# A minibinder against a PepSY domain-containing protein

The target was a PepSY domain-containing protein from Thermogemmatispora: MPAQLASGSGAGTDGEKERQTGWAIPRRRQGVPAFTEEDVRAYLGEHPPLYTMFGAIPAVGSVRFLSSAEAASLLRQGRAGQALAALPPEQEQVCLVELLGPFQIHDPLRPLGRVAPIASRLYLVIDASNGALLTWAPVDR

The starting binder had 68 residues: GRYYISLIPLFKHKGVLSLFAQAIRESDDEPVRAINVEAKIKKGETIVDVARRVRKELIKEGFLNPNQ

A model of the two together, with the target as the first chain:
């Protein structure tokens, strides 16, 4: 029973002001990058995105550590340009992750009126220093 | 022109929801702005409740007024 419905049941007792506790790749190394490709793949396996079809765990296609400028170039090539607005300054390092779909994307506030879009890929842009998700974009081909 | 917000949650972890927000121009449905937002899920809130709250905050902060 793949239930990708976002029925959020709050379990949040971890609201310490001092530290963010949301989705983030754990820091495993000093410096930048603060984690490895293996750390990224493991974390995504344990905490996958919400919108997978048929309950499948998405495959991780690539994990790249790049400058923000290099990531921007790849995002444009991949037709994921909507992710560019949240990129850090050009020389900072990010981790660009490609997840292989399909993914069925839902906006919970807006009936889409038609069929929910299906994306073949998701690009995630992750801060290489602290593992936080900076932005992402679905790509339908 | 007029804009609206698309707001799509992607990850939920440790009571925090990660959402992709876009400001979209009504005339041609072109996204003109995008940002990842993290929001704590408050006691008793559903994902719809969180998304509604985040949308209200983004509007208050001027997200729908992208500098053109």
């Amino acid at each position: 029973m793949p239930a990708q419905l976002a029925s959020g049941s709050g379990a949040g007792t971890d609201g310490e002001k001092e530290r963010q506790t949301g989705w983030a790749i754990p820091r495993r190394r000093q410096g930048v990058p603060a984690f490895t490709e293996e750390d990224v793949r493991a974390y995504l396996g344990e905490h996958p995105p919400l919108y997978t079809m048929f309950g499948a765990i998405p495959a991780v296609g690539s994990v790249r550590f790049l400058s923000s400028a290099e990531a921007a170039s790849l995002l444009r090539q991949g037709r994921a340009g909507q992710a560019l607005a949240a990129l850090p300054p050009e020389q900072e390092q990010v981790c660009l992750v490609e997840l292989l779909g399909p993914f069925q994307i839902h906006d919970p506030l807006r009936p889409l009126g038609r069929v929910a879009p299906i994306a073949s890929r998701l690009y995630l842009v992750i801060d290489a220093s602290n593992g936080a998700l900076l932005t992402w974009a679905p790509v339908d081909r | 022109g007029r804009y609206y917000i698309s707001l799509i949650p992607l990850f939920k972890h440790k009571g925090v929801l990660s959402l992709f927000a876009q400001a979209i121009r009504e005339s041609d449905d072109e996204p003109v702005r995008a940002i990842n937002v993290e929001a704590k899920i408050k006691k008793g809130e559903t994902i719809v409740d969180v998304a509604r709250r985040v949308r209200k905050e983004l509007i208050k902060e001027g997200f729908l007024n992208p500098n053109q």

The binder's first strand lay across a largely nonpolar site that included the target's Trp23, Pro49, Leu50, Tyr51, Leu133 and Trp136. Two more strands touched the margins, and a helix rested on the target's Leu109. Every structure and binding effect here was computed, not measured.

Each mutant was built on the incumbent, the best design so far, and compared with it. Mutated residues belong to the binder, and the partners they touch belong to the target.

## The second strand and the helix

F20Y+Q22L changed Phe20, which lay against Trp136, and Gln22, which grazed Gln82. It rendered the binder neither more nor less potent in predicted binding. Tyr20 added hydrogen bonds to Thr135 and the Gln82 backbone, and Leu22 packed on Gln82. The new bonds may only have repaid the cost of displacing water.

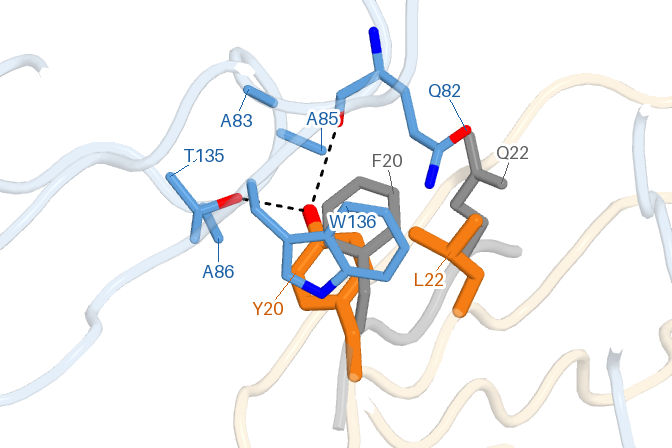
F20Y+Q22L near the target's Gln82, Thr135 and Trp136, with old side chains gray, new ones orange and target residues blue. Each close-up shows one of several predicted models, with close polar atoms joined by dashes; the description keeps to bonds found in a majority of the models.

Q22I+V48Y replaced Gln22 again, along with Val48, which brushed Pro108 and Leu109. Computed binding came out about equal to the incumbent's. Ile22 met Gln82 and Tyr48 met Pro108, so extra packing at these edges apparently counted for little.

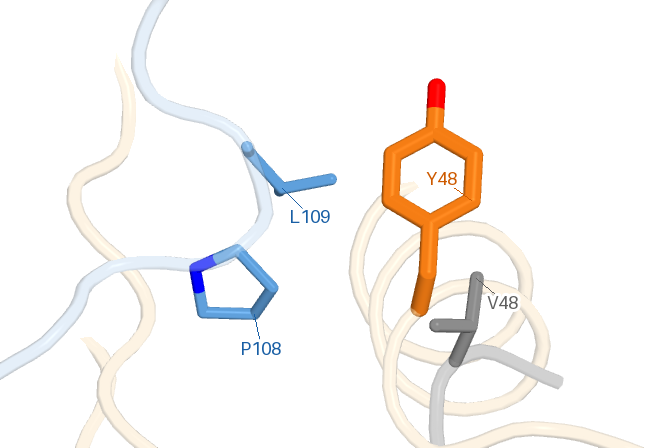
V48Y beside the target's Pro108 and Leu109.

L17D+I47T altered Leu17 and Ile47, in faint contact with Leu50 and Pro108 respectively. Per the model, it probably lowered affinity. No reliable pose emerged. Both mutations replaced hydrophobic side chains with polar ones, which may have weakened the binder's own packing.

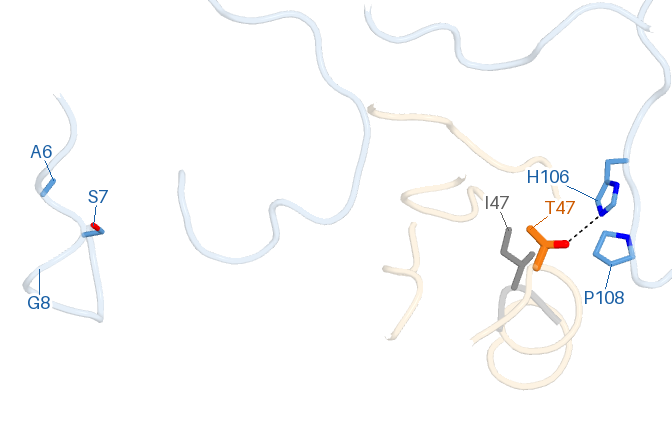
I47T near the target's His106 and Pro108.

Q22R+E45R changed Gln22, beside Gln82, and Glu45, a loop residue with no lasting partner. It was a predicted setback for binding. Arg22 hydrogen-bonded to Gln82 and Arg45 found no partner, so the contacts did not explain the loss.

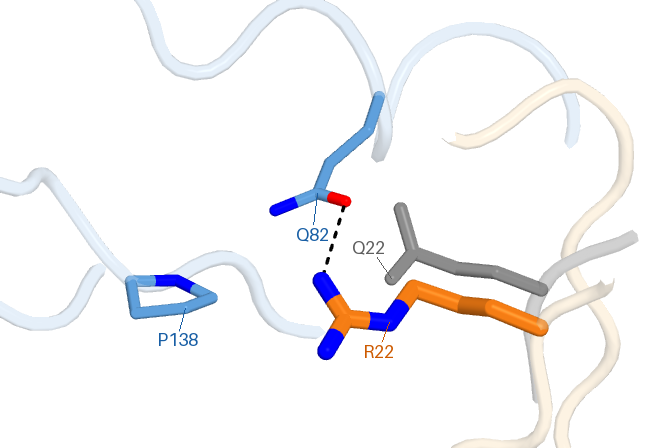
Q22R with the target's Gln82 and Pro138.

V16L+E45P paired a change at Val16, which sat against Gly22, with another at Glu45. It rendered the binder far less potent in the prediction, and no pose could be trusted. Leucine may have crowded the target backbone, or proline may have strained the loop.

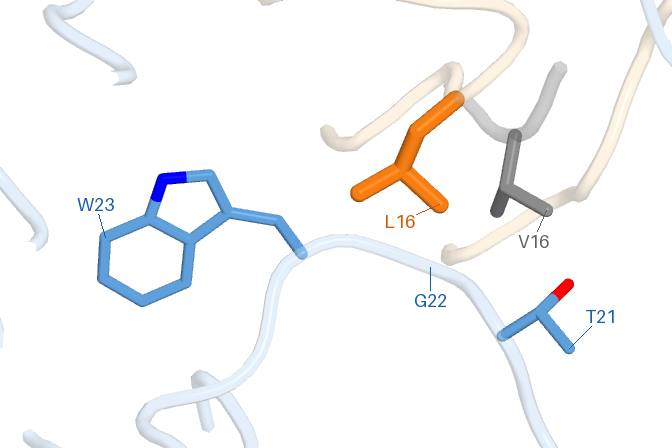
V16L laid onto the earlier pose, by the target's Thr21, Gly22 and Trp23.

## Along the first strand

F11W+S18N changed Phe11, nestled among Trp23, Leu44, Pro48, Pro49 and Leu133, and Ser18, which skimmed Trp23. Predicted binding came out far stronger, and this mutant became the incumbent. Trp11 reached Tyr51 and Leu124 and hydrogen-bonded to the His47 backbone, while Asn18 only grazed Leu133. The larger ring, with its NH donor, plausibly filled the pocket better, though neither mutation was tested alone.

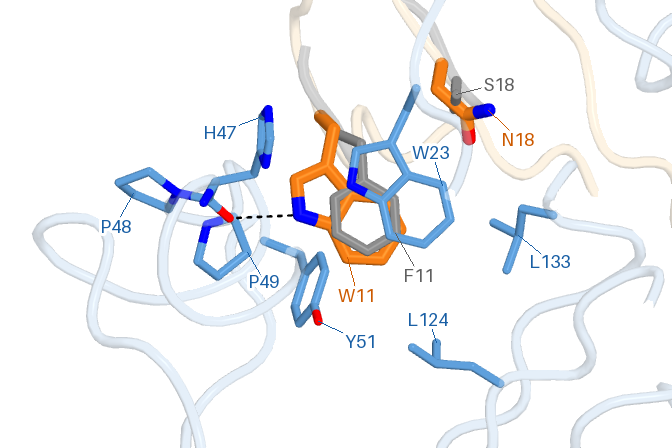
F11W+S18N among the target's Trp23, His47, Tyr51, Leu124 and Leu133.

L7E+H13T replaced Leu7, then resting on Leu109, and His13, which touched Gly22 and Trp23 and hydrogen-bonded to His47. Per the model, affinity probably fell sharply. Glu7 made a backbone hydrogen bond to Asp107, and Thr13 kept only Gly22. Lost packing, the lost His47 bond and like charges brought together could all have contributed.

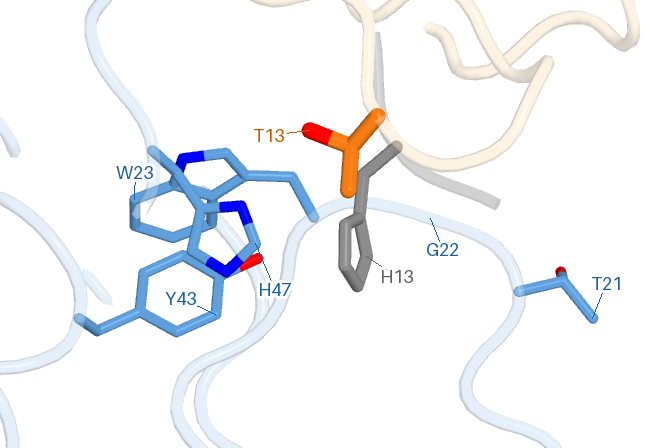
H13T near the target's Gly22, Trp23 and His47.

P9I+L10S changed Pro9, which lay on Pro108, and Leu10, which paired its backbone with Leu50 and packed on Tyr51 and Trp136. It was a large computed setback. In a different pose, Ile9 paired with His106, while Ser10 held Tyr51 but lost Leu50 and Trp136. Serine was probably too small and polar for this aromatic surface.

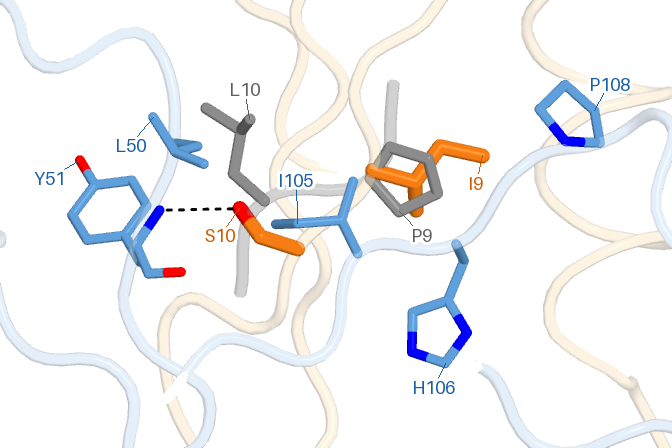
P9I+L10S, with the old binder laid onto the new pose, by the target's Leu50, Tyr51, His106 and Pro108.

K14Q+R52A altered two peripheral residues, Lys14 near Gln20 and Thr21, and Arg52 near Leu109. It rendered the binder far less potent by prediction. Both replacements remained marginal, and the binder's Val37 left the target's Leu5, too little to explain so large a drop.

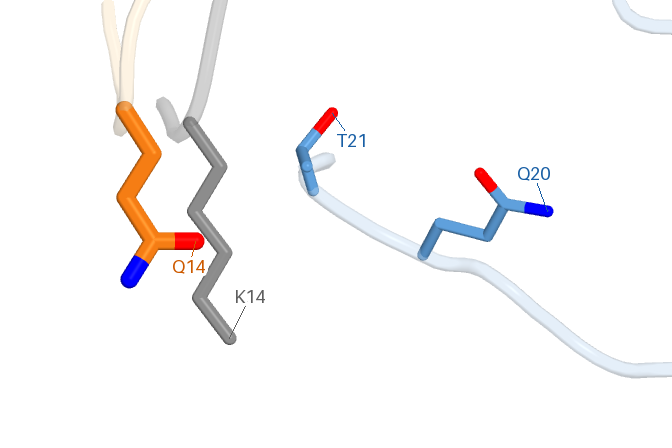
K14Q beside the target's Gln20 and Thr21.

I8L+E61D changed Ile8, seated against Ile105, Asp107 and Trp136, and Glu61, which had no steady partner. Modelled binding came out far weaker, with no dependable pose. Isoleucine's branched shape suits a strand and may have fitted this spot better than leucine's, though a shorter side chain at 61 could also have mattered.

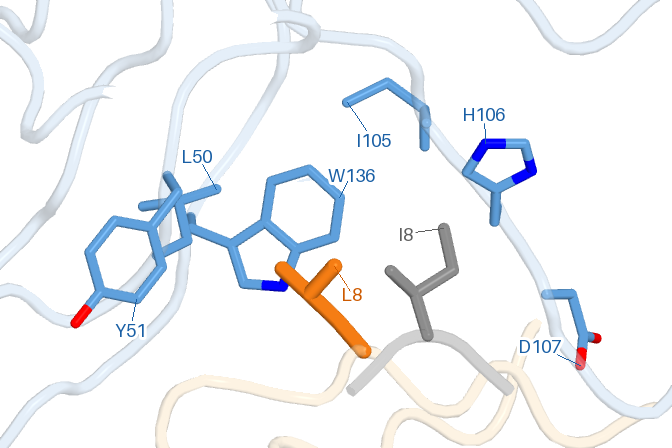
I8L near the target's Ile105, Asp107 and Trp136.

## The third strand and its neighbor

N36I+V37T replaced Asn36, which hydrogen-bonded to the Leu133 backbone, and Val37, which touched Leu5. Per the model, it probably lowered affinity greatly. The pose became uncertain. Isoleucine's side chain cannot hydrogen-bond, so an anchor may have been lost, while threonine made position 37 more polar.

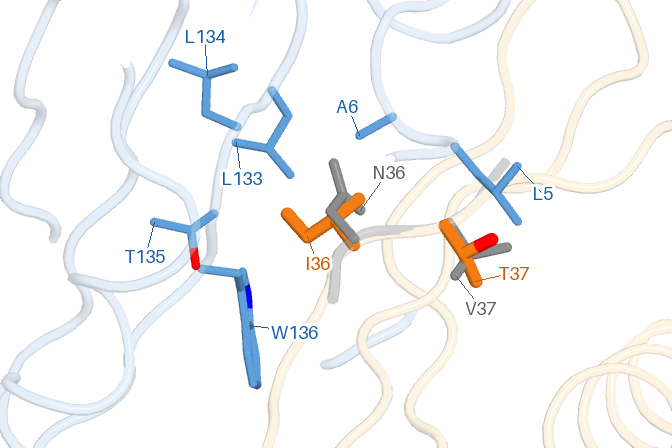
N36I+V37T laid onto the earlier pose, near the target's Leu5 and Leu133.

F20L+E38D changed Phe20, on Trp136, and Glu38, loosely near Leu5, Gly22 and Trp23. It was a predicted improvement and became the incumbent. Leu20 kept Trp136, and Asp38 settled against Gly22. Position 20 evidently needed no ring, and a shorter acid may have nestled closer to the target backbone.

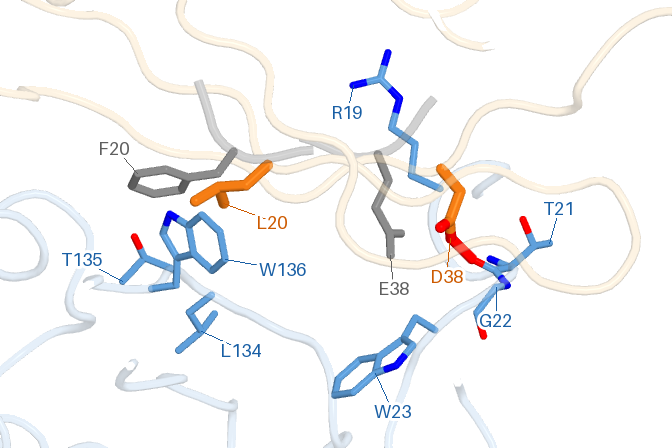
F20L+E38D with the target's Gly22, Trp23 and Trp136.

## The aromatic patch and its surroundings

L10M+R52A altered Leu10, still engaging Leu50, Tyr51 and Trp136, and Arg52, at the fringe of Leu109. It rendered the binder far less potent in the model. The pose shifted, yet Met10 kept all of leucine's partners. Both mutants carrying R52A fared badly, which cast suspicion on it without proving it responsible.

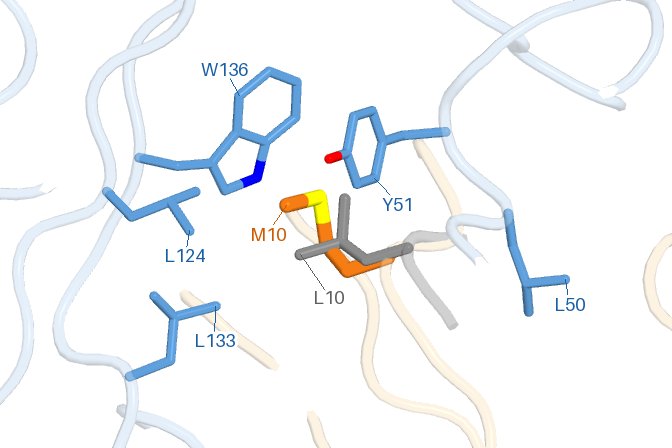
L10M among the target's Leu50, Tyr51 and Trp136.

E30Y+K60A changed Glu30 and Lys60, neither in steady contact with the target. Predicted binding came out far weaker. Tyr30 just reached Gly81, Ala60 had no partner, and the binder's Trp11 lost Tyr51 as other contacts formed. The cause was unclear from these changes.

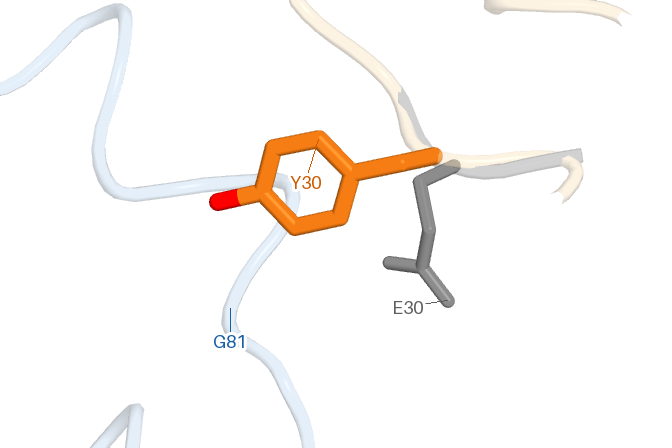
E30Y near the target's Gly81, with the old binder laid onto the new pose.

I8F+V48W enlarged Ile8, against Ile105, Asp107 and Trp136, and Val48, at the edge of Pro108 and Leu109. Per the model, affinity probably dropped steeply. No credible pose remained. As with I8L, position 8 may have required isoleucine's shape, although the bulky Trp48 could also have interfered.

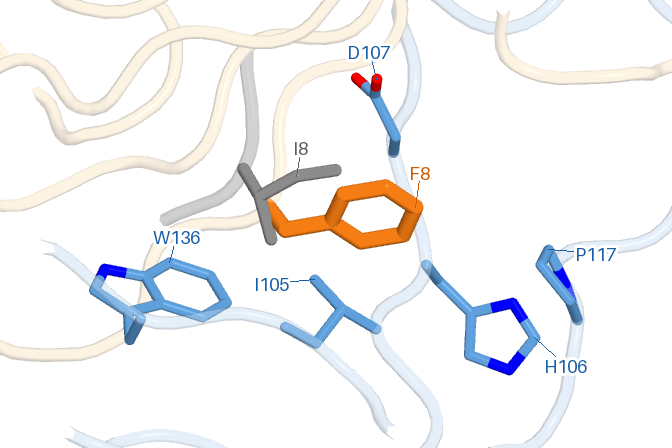
I8F by the target's Ile105, Asp107 and Trp136.

L10M+E30Y combined mutations at Leu10, on Leu50, Tyr51 and Trp136, and at the unengaged Glu30. It was a computed improvement and became the incumbent. In a shifted pose, Met10 also reached Leu133, while Tyr30 packed on Gln82 and Ala85 and hydrogen-bonded to the Ala85 backbone. Both mutations had appeared in poorer mutants, so either their earlier companions, R52A and K60A, were harmful, or these two needed each other.

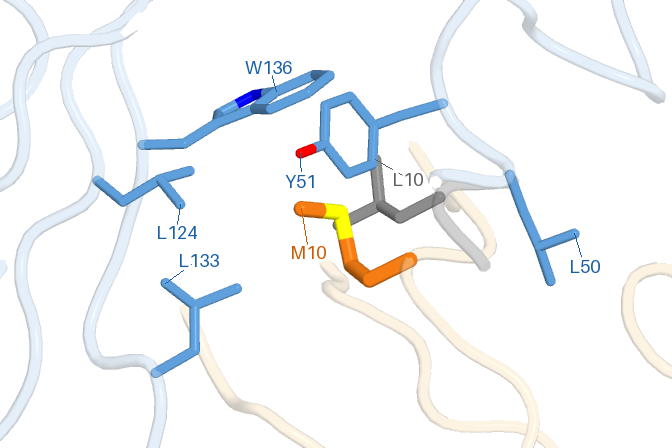
L10M with the target's Leu50, Tyr51, Leu133 and Trp136.

I24V+I35V trimmed Ile24 and Ile35, neither of which steadily touched the target. It rendered the binder far less potent in predicted binding. The valines stayed out of contact, but the pose moved: the binder's Trp11 lost Ala24 and Tyr43, and its His13 lost a hydrogen bond to Tyr43. The isoleucines may have braced the fold that presented those residues.

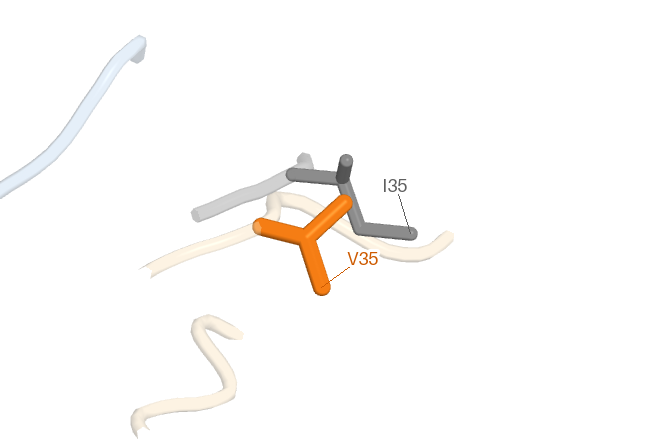
I35V, with no target residue close enough to be drawn.

## The interface as a whole

The best design carried L10M, F11W, S18N, F20L, E30Y and E38D, and was predicted to bind far better than the starting one: GRYYISLIPMWKHKGVLNLLAQAIRESDDYPVRAINVDAKIKKGETIVDVARRVRKELIKEGFLNPNQ

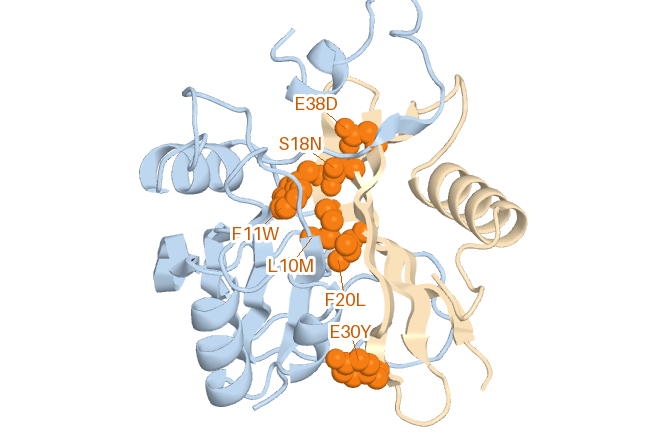
The final complex, with the target pale blue, the binder pale orange and side chains that differ from the start as orange spheres.

The predictions favored a hydrophobic first strand on the binder: isoleucine at 8, proline at 9, methionine or leucine at 10 with its backbone paired to the target's Leu50, and tryptophan at 11, in the pocket lined by the target's Tyr43, Tyr51, Leu124 and Leu133. The binder's His13 added a hydrogen bond at the rim.

Elsewhere on the binder, they favored a hydrophobic residue at 20 against the target's Trp136, asparagine at 36 for the target's Leu133 backbone and, alongside Met10, tyrosine at 30 against the target's Gln82 and Ala85. In the final model, the binder's Asn36, Asp38 and Lys40 paired backbones with the target's Gly22, Gln20 and Glu18, and salt bridges formed nearby.

Extra packing at position 22 brought no evident gain. Although mutations always came in pairs, the predictions argued against reshaping Ile8, putting small polar residues at 10 or 13, removing Asn36, or trimming the binder's Ile24, Ile35, Arg52 and Lys60 merely because they had little contact with the target.